Side-chain swaps in a minibinder against a DUF4177 domain-containing protein

The binder covered a surface made of strands and a neighbouring helix on its target, a DUF4177 domain-containing protein from Anaerolineae. The strands offered a mix of aromatic, aliphatic, polar and charged side chains, and the helix presented a nonpolar patch flanked by an arginine and an aspartate. All structures and binding outcomes described here came from computation, and none was measured.

Target sequence: MARRWEYCLLACTPMTGLDDEGVRCAYQIIGPEGSTTSELYVKESLPLVAIERLLNMLGADGWELVAYDTTTNRGVFKREKA

Starting sequence of the 80-residue binder: SKKRKEKLLDIAFEIFFAGADASPDGKFSKKLVLEAIDEFDFEPEYKDFKESLKEAIKSIKTSSLLEANQQLTNFVRQYQ

Folding the sequences together gives this model.
């Protein structure tokens, strides 16, 4: 049985919400089925919390982090193809 | 308005993550999110939103938290 890998790219931009009421992360995921753009909202003061939640949600879908660039907030993930 | 929409997003995602944090396998669970909706103290002006949110959660057909999050974001942004 031959194993196959698929990949996705993440780009995210953490930002404060309106009137500093939380942290938002605008993100784009470019994967095998195309590109998705959305945002994540958290009620925390640290932008890293939004990134951490986003990474964990990808992990729950089986995506393994291959590399992450903390300067640009871009990551590469892989997952075994069914 | 923009400020009202942001408040609705804050409510929706506080509830969503309460359900997600309760999930033992890290997957999206309608049951856990619906329970979180029932436990959240909605101000009277958001009672119609509460019922619409329940219907939106019931309509989600994925176990992916990421996909459910995206569908919920779209719902709230289009909500009048």
């Amino acid at each position: 049985m031959a194993r196959r890998w698929e990949y996705c790219l993440l780009a995210c931009t953490p930002m404060t919400g309106l009137d500093d009421e939380g942290v938002r992360c605008a993100y784009q995921i470019i994967g095998p089925e195309g590109s998705t753009t959305s945002e994540l909202y958290v009620k925390e003061s640290l932008p890293l919390v939004a990134i951490e939640r986003l990474l964990n949600m990808l992990g729950a879908d089986g995506w393994e982090l291959v590399a992450y660039d903390t300067t640009t907030n871009r990551g590469v993930f892989k997952r075994e193809k069914a | 308005s923009k400020k009202r929409k942001e408040k609705l997003l804050d409510i929706a995602f506080e509830i969503f993550f309460a359900g997600a944090d309760a999930s033992p396998d890290g997957k999206f669970s309608k049951k856990l999110v619906l329970e979180a909706i029932d436990e959240f103290d909605f101000e009277p002006e958001y009672k119609d939103f509460k019922e619409s949110l329940k219907e939106a959660i019931k309509s989600i057909k994925t176990s992916s938290l990421l996909e459910a999050n995206q569908q919920l974001t779209n719902f709230v942004r289009q909500y009048q």

Each variant carried one swap in the binder and was compared with the reference, meaning the best design up to that point.

The L65→P swap fell in binder helix 4, where the leucine rested against target M57. Introduced into this binder, it was a predicted improvement for binding, and the variant became the reference. The proline kept the M57 contact and also reached target A60, while binder Q70 lost touch with target T36. Proline is often comfortable at the start of a helix, and its ring may have stiffened this spot while fitting the nonpolar patch.

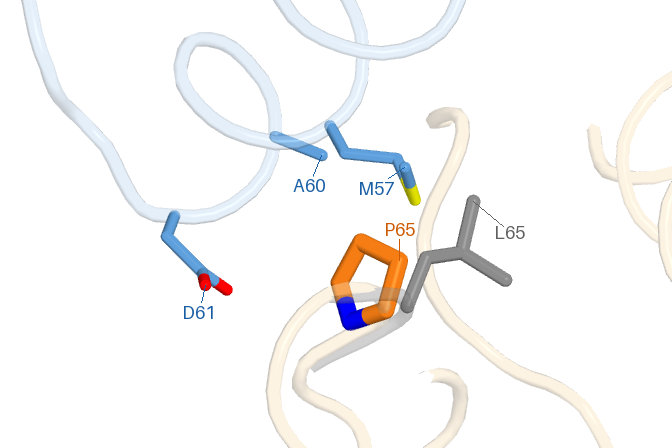
Binder swap L65→P, with the old side chain in gray, the new one in orange, and target M57, A60 and D61 in blue. In every panel, a dashed line is a polar contact in that particular model; some don't hold up in repeat predictions, and the text doesn't count them.

S64→D replaced the adjacent loop serine, which made a hydrogen bond to target D61. One would expect this variant to bind far more weakly than the reference, and it was dropped. It could not be placed on the target with confidence. The likely cause was that a hydrogen-bond donor had given way to a negative charge facing another negative charge.

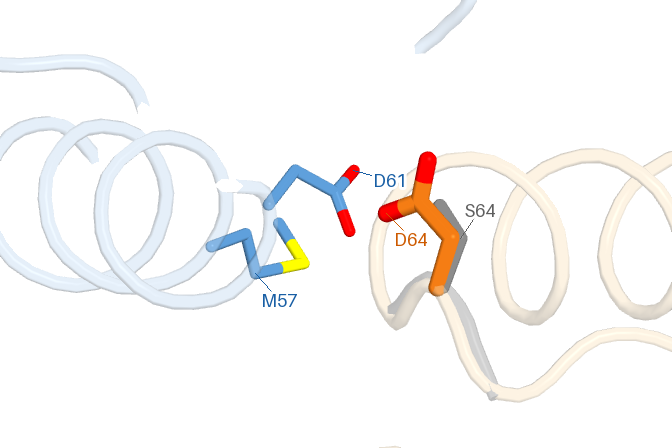
The S64→D variant laid onto the earlier design's pose, with target M57 and D61.

K27→E reversed the charge of a loop lysine that only grazed target A60 in the reference. Predicted binding went down, so the lysine stayed. The glutamate found no lasting partner, and contacts shifted along binder helix 1, where D10 met target R24 and Y41 while L9 left Y41. Extra negative charge near the acidic end of the target helix may have been unwelcome, but the contacts gave no clear explanation.

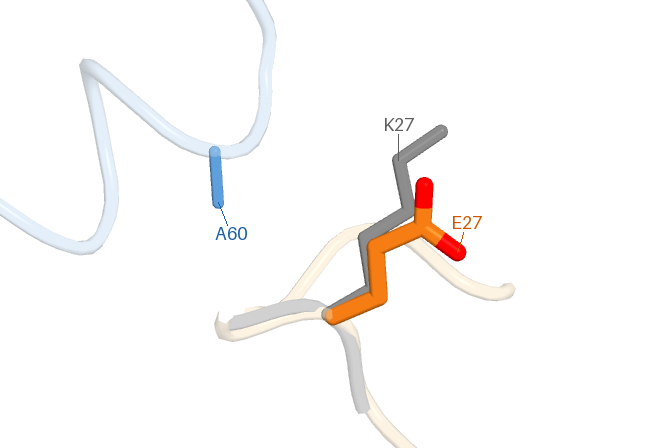
Binder swap K27→E beside target A60.

F13→L exchanged a helix 1 phenylalanine that lay against target L40 and Y41. The prediction was a large impairment on this target, and the swap was discarded. Leucine still touched both residues, although nearby helix 1 contacts rearranged. Keeping the same partners was apparently not enough, perhaps because the broad, flat ring covered the strand more fully than a branched side chain could.

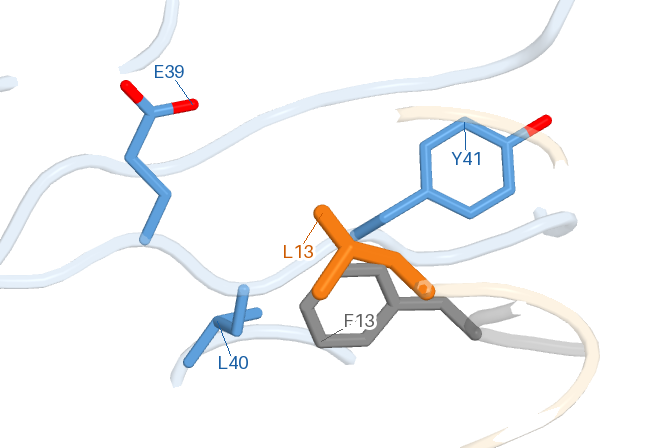
Binder swap F13→L with target E39, L40 and Y41.

L66→W put tryptophan in place of a helix 4 leucine nestled among target Y27, I29, M57 and L58. The computed effect on binding was strongly detrimental, and leucine was retained. No reliable bound arrangement emerged. The hydrophobic pocket between the target's strands and helix probably had too little room for an indole ring.

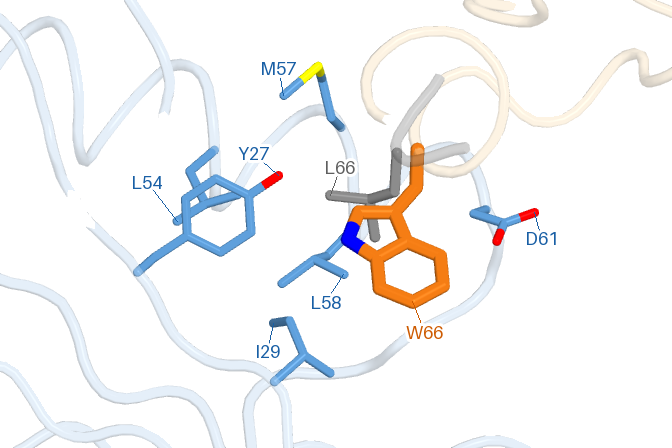
Binder swap L66→W among target Y27, I29, L54, M57, L58 and D61.

K5→R altered a helix 1 lysine that had no consistent contact with the target. For the modelled complex, this was an affinity-neutral change, and it was not carried forward. Arginine did not engage the target either, so trading one positive side chain for another presumably changed little that mattered.

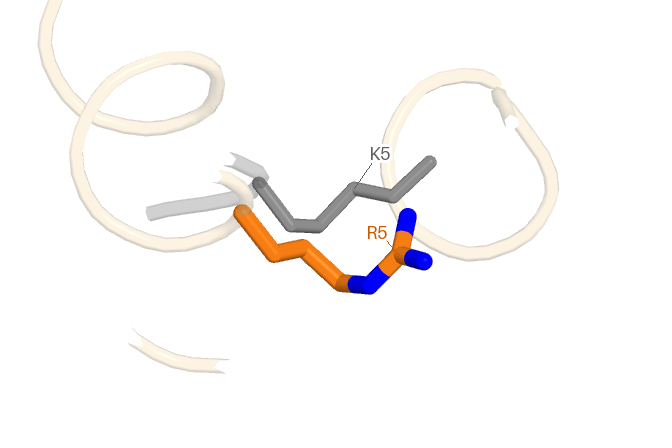
Binder swap K5→R, with no target residue near enough to be drawn.

L9→S placed a small polar residue in helix 1 where leucine had leaned on target Y41. In this binder it was a predicted improvement, and the variant, now carrying L65→P + L9→S, became the reference. The serine formed a hydrogen bond to target R24. Binder D10 gained a salt bridge to R24 and contact with Y41, and binder F13 reached target E39, while binder L66 and R77 lost target Y27 and E39, respectively. The smaller side chain may have let helix 1 settle more favorably against the strands.

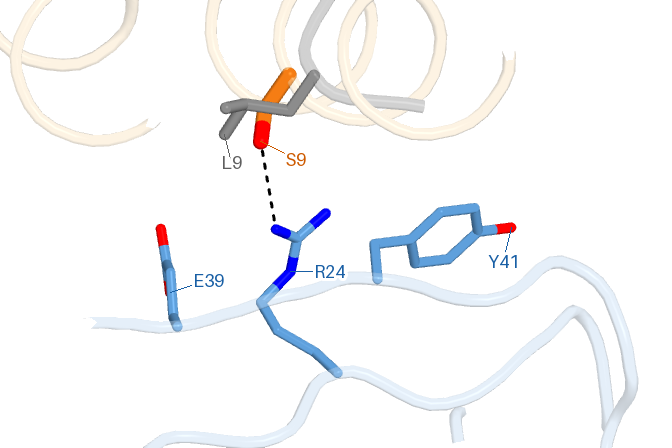
Binder swap L9→S with target R24, E39 and Y41.

L66→Y returned to the leucine that now sat against target I29, M57 and L58. This variant would be expected to bind much more weakly than the reference, and it was set aside. Its position on the target was uncertain. Together with the tryptophan result, this suggested a pocket sized for an aliphatic side chain and intolerant of bulky, rigid rings.

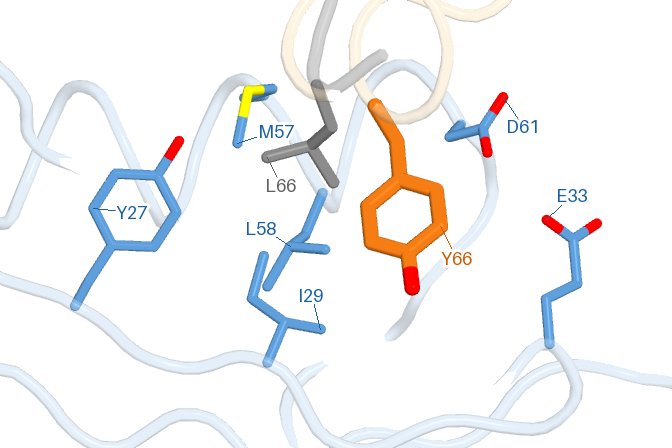
Binder swap L66→Y among target Y27, I29, E33, M57, L58 and D61.

T73→H replaced a helix 4 threonine that touched target E39 and made hydrogen bonds to its backbone and to target S38. Computed binding fell, and threonine was kept. Histidine still touched E39 but made neither hydrogen bond. Binder S9 and D10 also let go of target R24, and S9 replaced D10 against target Y41. A short side chain bearing a hydroxyl seemed to match the strand's polar groups in a way the larger imidazole could not.

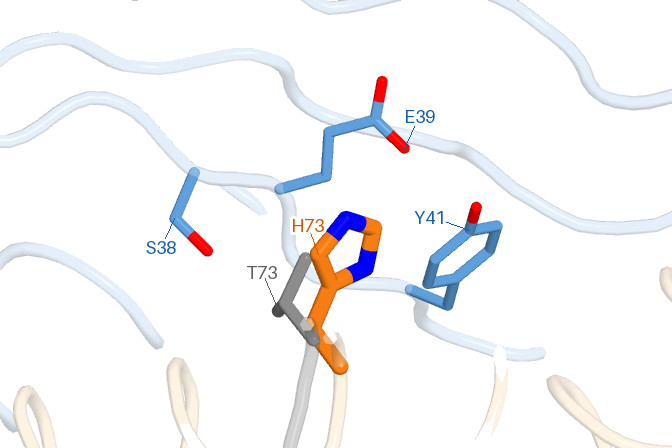
Binder swap T73→H with target S38, E39 and Y41.

E14→D shortened a helix 1 glutamate that formed a salt bridge with target K43. On the target this was a probable impairment, so the reference stood. Aspartate only brushed K43. Binder S9 and D10 lost target R24, and D10 left target Y41 and lay near the like charge of target E21. Since the swap preserved charge, the loss of reach was the likely problem.

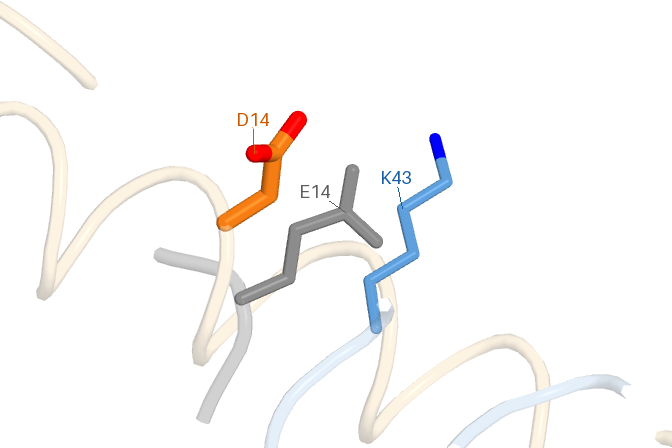
Binder swap E14→D beside target K43.

P65→R exchanged the proline that lay against target M57 and A60. In the modelled complex this was a sharply affinity-reducing change, and proline remained. The variant had no dependable placement from which to read contacts. Leucine and proline had both offered nonpolar surface here, and a long, charged side chain probably suited the patch poorly while also giving up proline's rigidity.

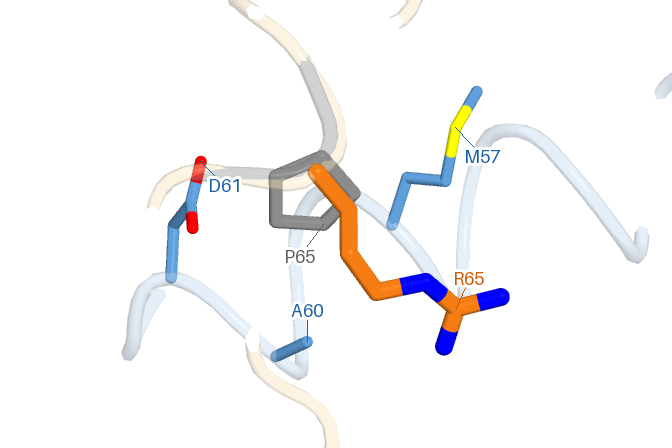
Binder swap P65→R with target M57, A60 and D61.

E6→Q removed the charge from a helix 1 glutamate that made only glancing contact with target R24. Introduced into the reference, it was a predicted setback and was not kept. Glutamine lay against target E21, and helix 4 gained contacts with target Y27 and E39. However, binder S9 and D10 lost their bonds to R24, and D10 parted from target Y41. The glutamate may have helped hold R24 where those neighbours could use it.

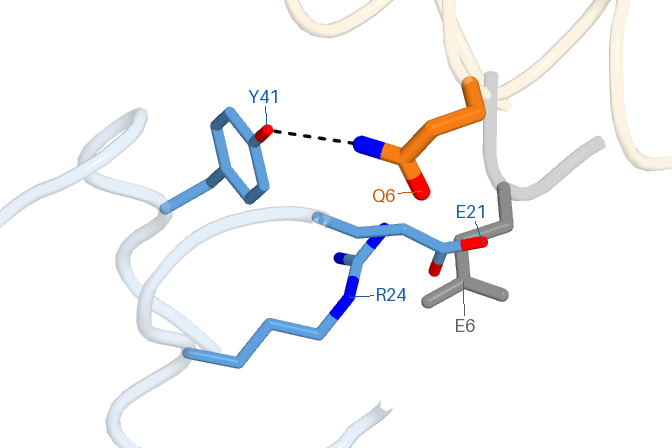
Binder swap E6→Q with target E21, R24 and Y41.

F13→L came up again, this time with serine at binder position 9 and the phenylalanine spanning target E39, L40 and Y41. One would expect far weaker binding than for the reference, and the swap was rejected. Of those partners leucine kept only E39, while binder T73 lost its hold on that residue. New contacts elsewhere, including a hydrogen bond from binder N69 to target S38, did not compensate. The ring appeared to matter in both backgrounds.

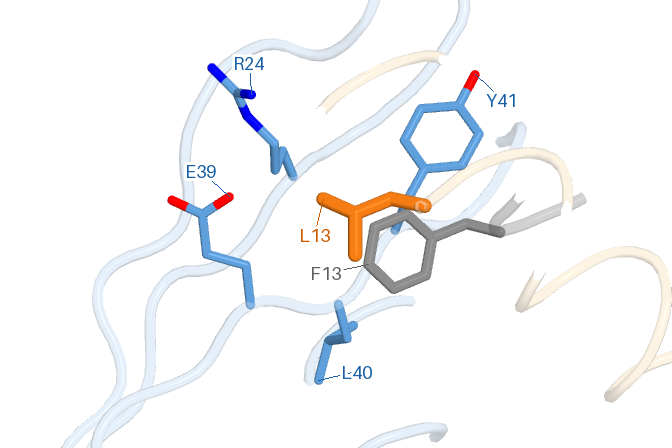
Binder swap F13→L with target R24, E39, L40 and Y41.

F16→M changed a helix 1 phenylalanine that just skimmed target M57. Predicted binding dropped, and the reference was unchanged. Methionine made no persistent contact with the target, although binder E14 gained packing against target K43. So small a change at the interface hardly explained the result, and the ring may instead have been supporting the binder's own fold.

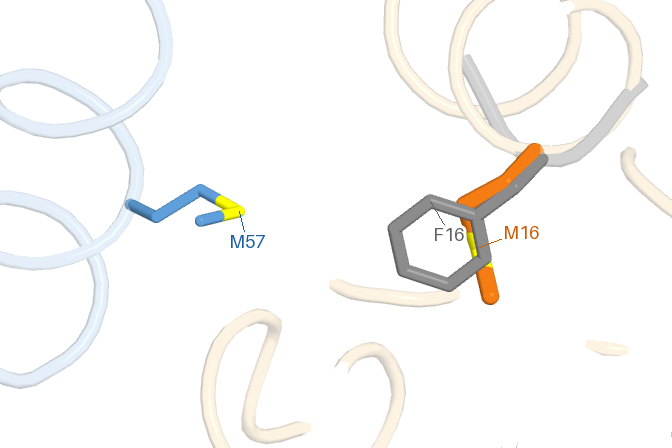
Binder swap F16→M beside target M57.

F13→V put a small, beta-branched residue in place of the ring that covered target E39, L40 and Y41. The forecast was a severe impairment, and phenylalanine stayed. Valine reached only Y41. In binder helix 4, L66 lost target I29, N69 lost target M57, and T73 lost its hydrogen bond to the E39 backbone. As with leucine, the side chain was probably too small to replace the ring, with consequences for how both helices sat.

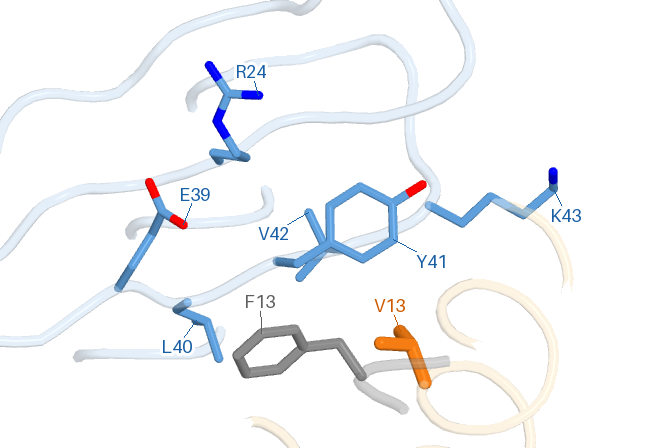
Binder swap F13→V with target R24, E39, L40, Y41, V42 and K43.

R77→A trimmed a helix 4 arginine that was only marginally in touch with target E39. The effect on predicted binding was neutral, and the swap was not adopted. Alanine had no regular target contact. The arginine's salt bridge to E39 had come and gone in earlier designs, which suggested that it contributed little.

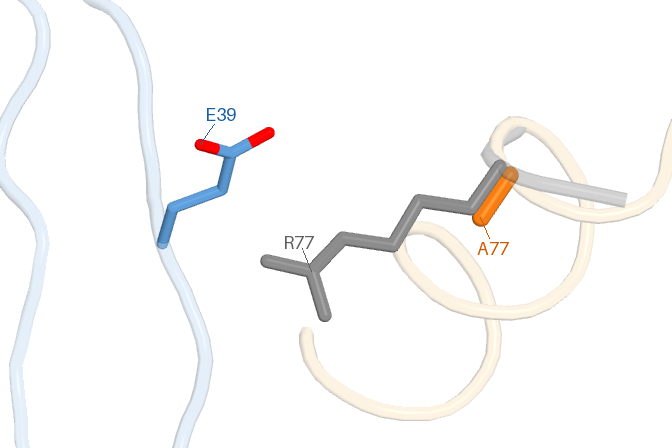
Binder swap R77→A beside target E39.

D10→N neutralized the helix 1 aspartate that formed a salt bridge with target R24 and rested on target Y41. For the complex, this was predicted to be a strongly affinity-enhancing change, and the variant became the reference. Asparagine kept the Y41 contact and held R24 through a hydrogen bond, while binder R77 regained its salt bridge with target E39. The aspartate had lain near target E21 in some earlier models, so the amide probably kept the useful shape while shedding repulsion from nearby acidic groups.

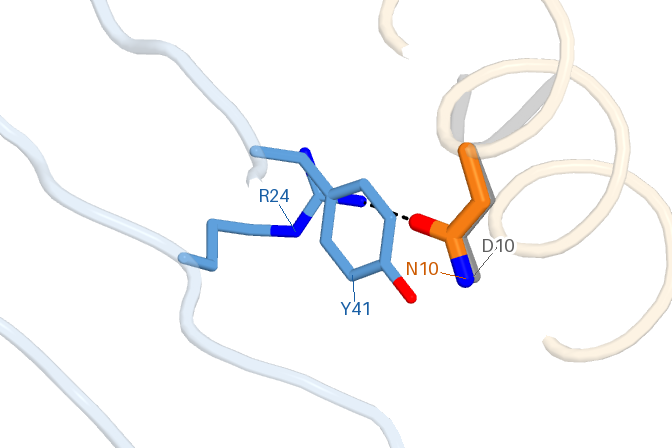
Binder swap D10→N with target R24 and Y41.

The best design overall was L9→S + D10→N + L65→P. It was predicted to bind far better than the starting design, and its interface was modelled with confidence.

Final sequence: SKKRKEKLSNIAFEIFFAGADASPDGKFSKKLVLEAIDEFDFEPEYKDFKESLKEAIKSIKTSSPLEANQQLTNFVRQYQ

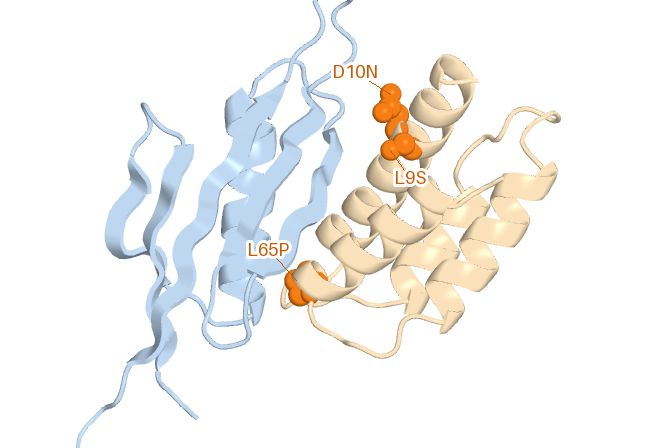
The whole final complex, with the target in pale blue, the binder in pale orange, and the side chains changed by L9→S + D10→N + L65→P as orange spheres.

Taken together, the predictions favored a closely fitted nonpolar center supplied by binder helices 1 and 4. Position 13 did best with phenylalanine across target E39, L40 and Y41, position 66 with leucine among target I29, M57 and L58, and position 65 with proline against target M57 and A60. Binder F17, D21 and N69 also engaged the target, but they were never varied, so their importance remained untested.

Around that center, the predictions favored polar side chains of suitable length and charge. These were serine at binder position 9 and neutral asparagine at 10 for target R24, glutamate at 14 to reach target K43, serine at 64 for target D61, and threonine at 73 for target S38 and the E39 backbone. Binder E6, F16 and K27 were worth keeping despite their slight contacts, whereas positions 5 and 77 tolerated the swaps tried. The changes to avoid most, according to the predictions, were smaller aliphatic residues at 13, bulky aromatics at 66, arginine at 65, and a negative charge at 64 facing target D61.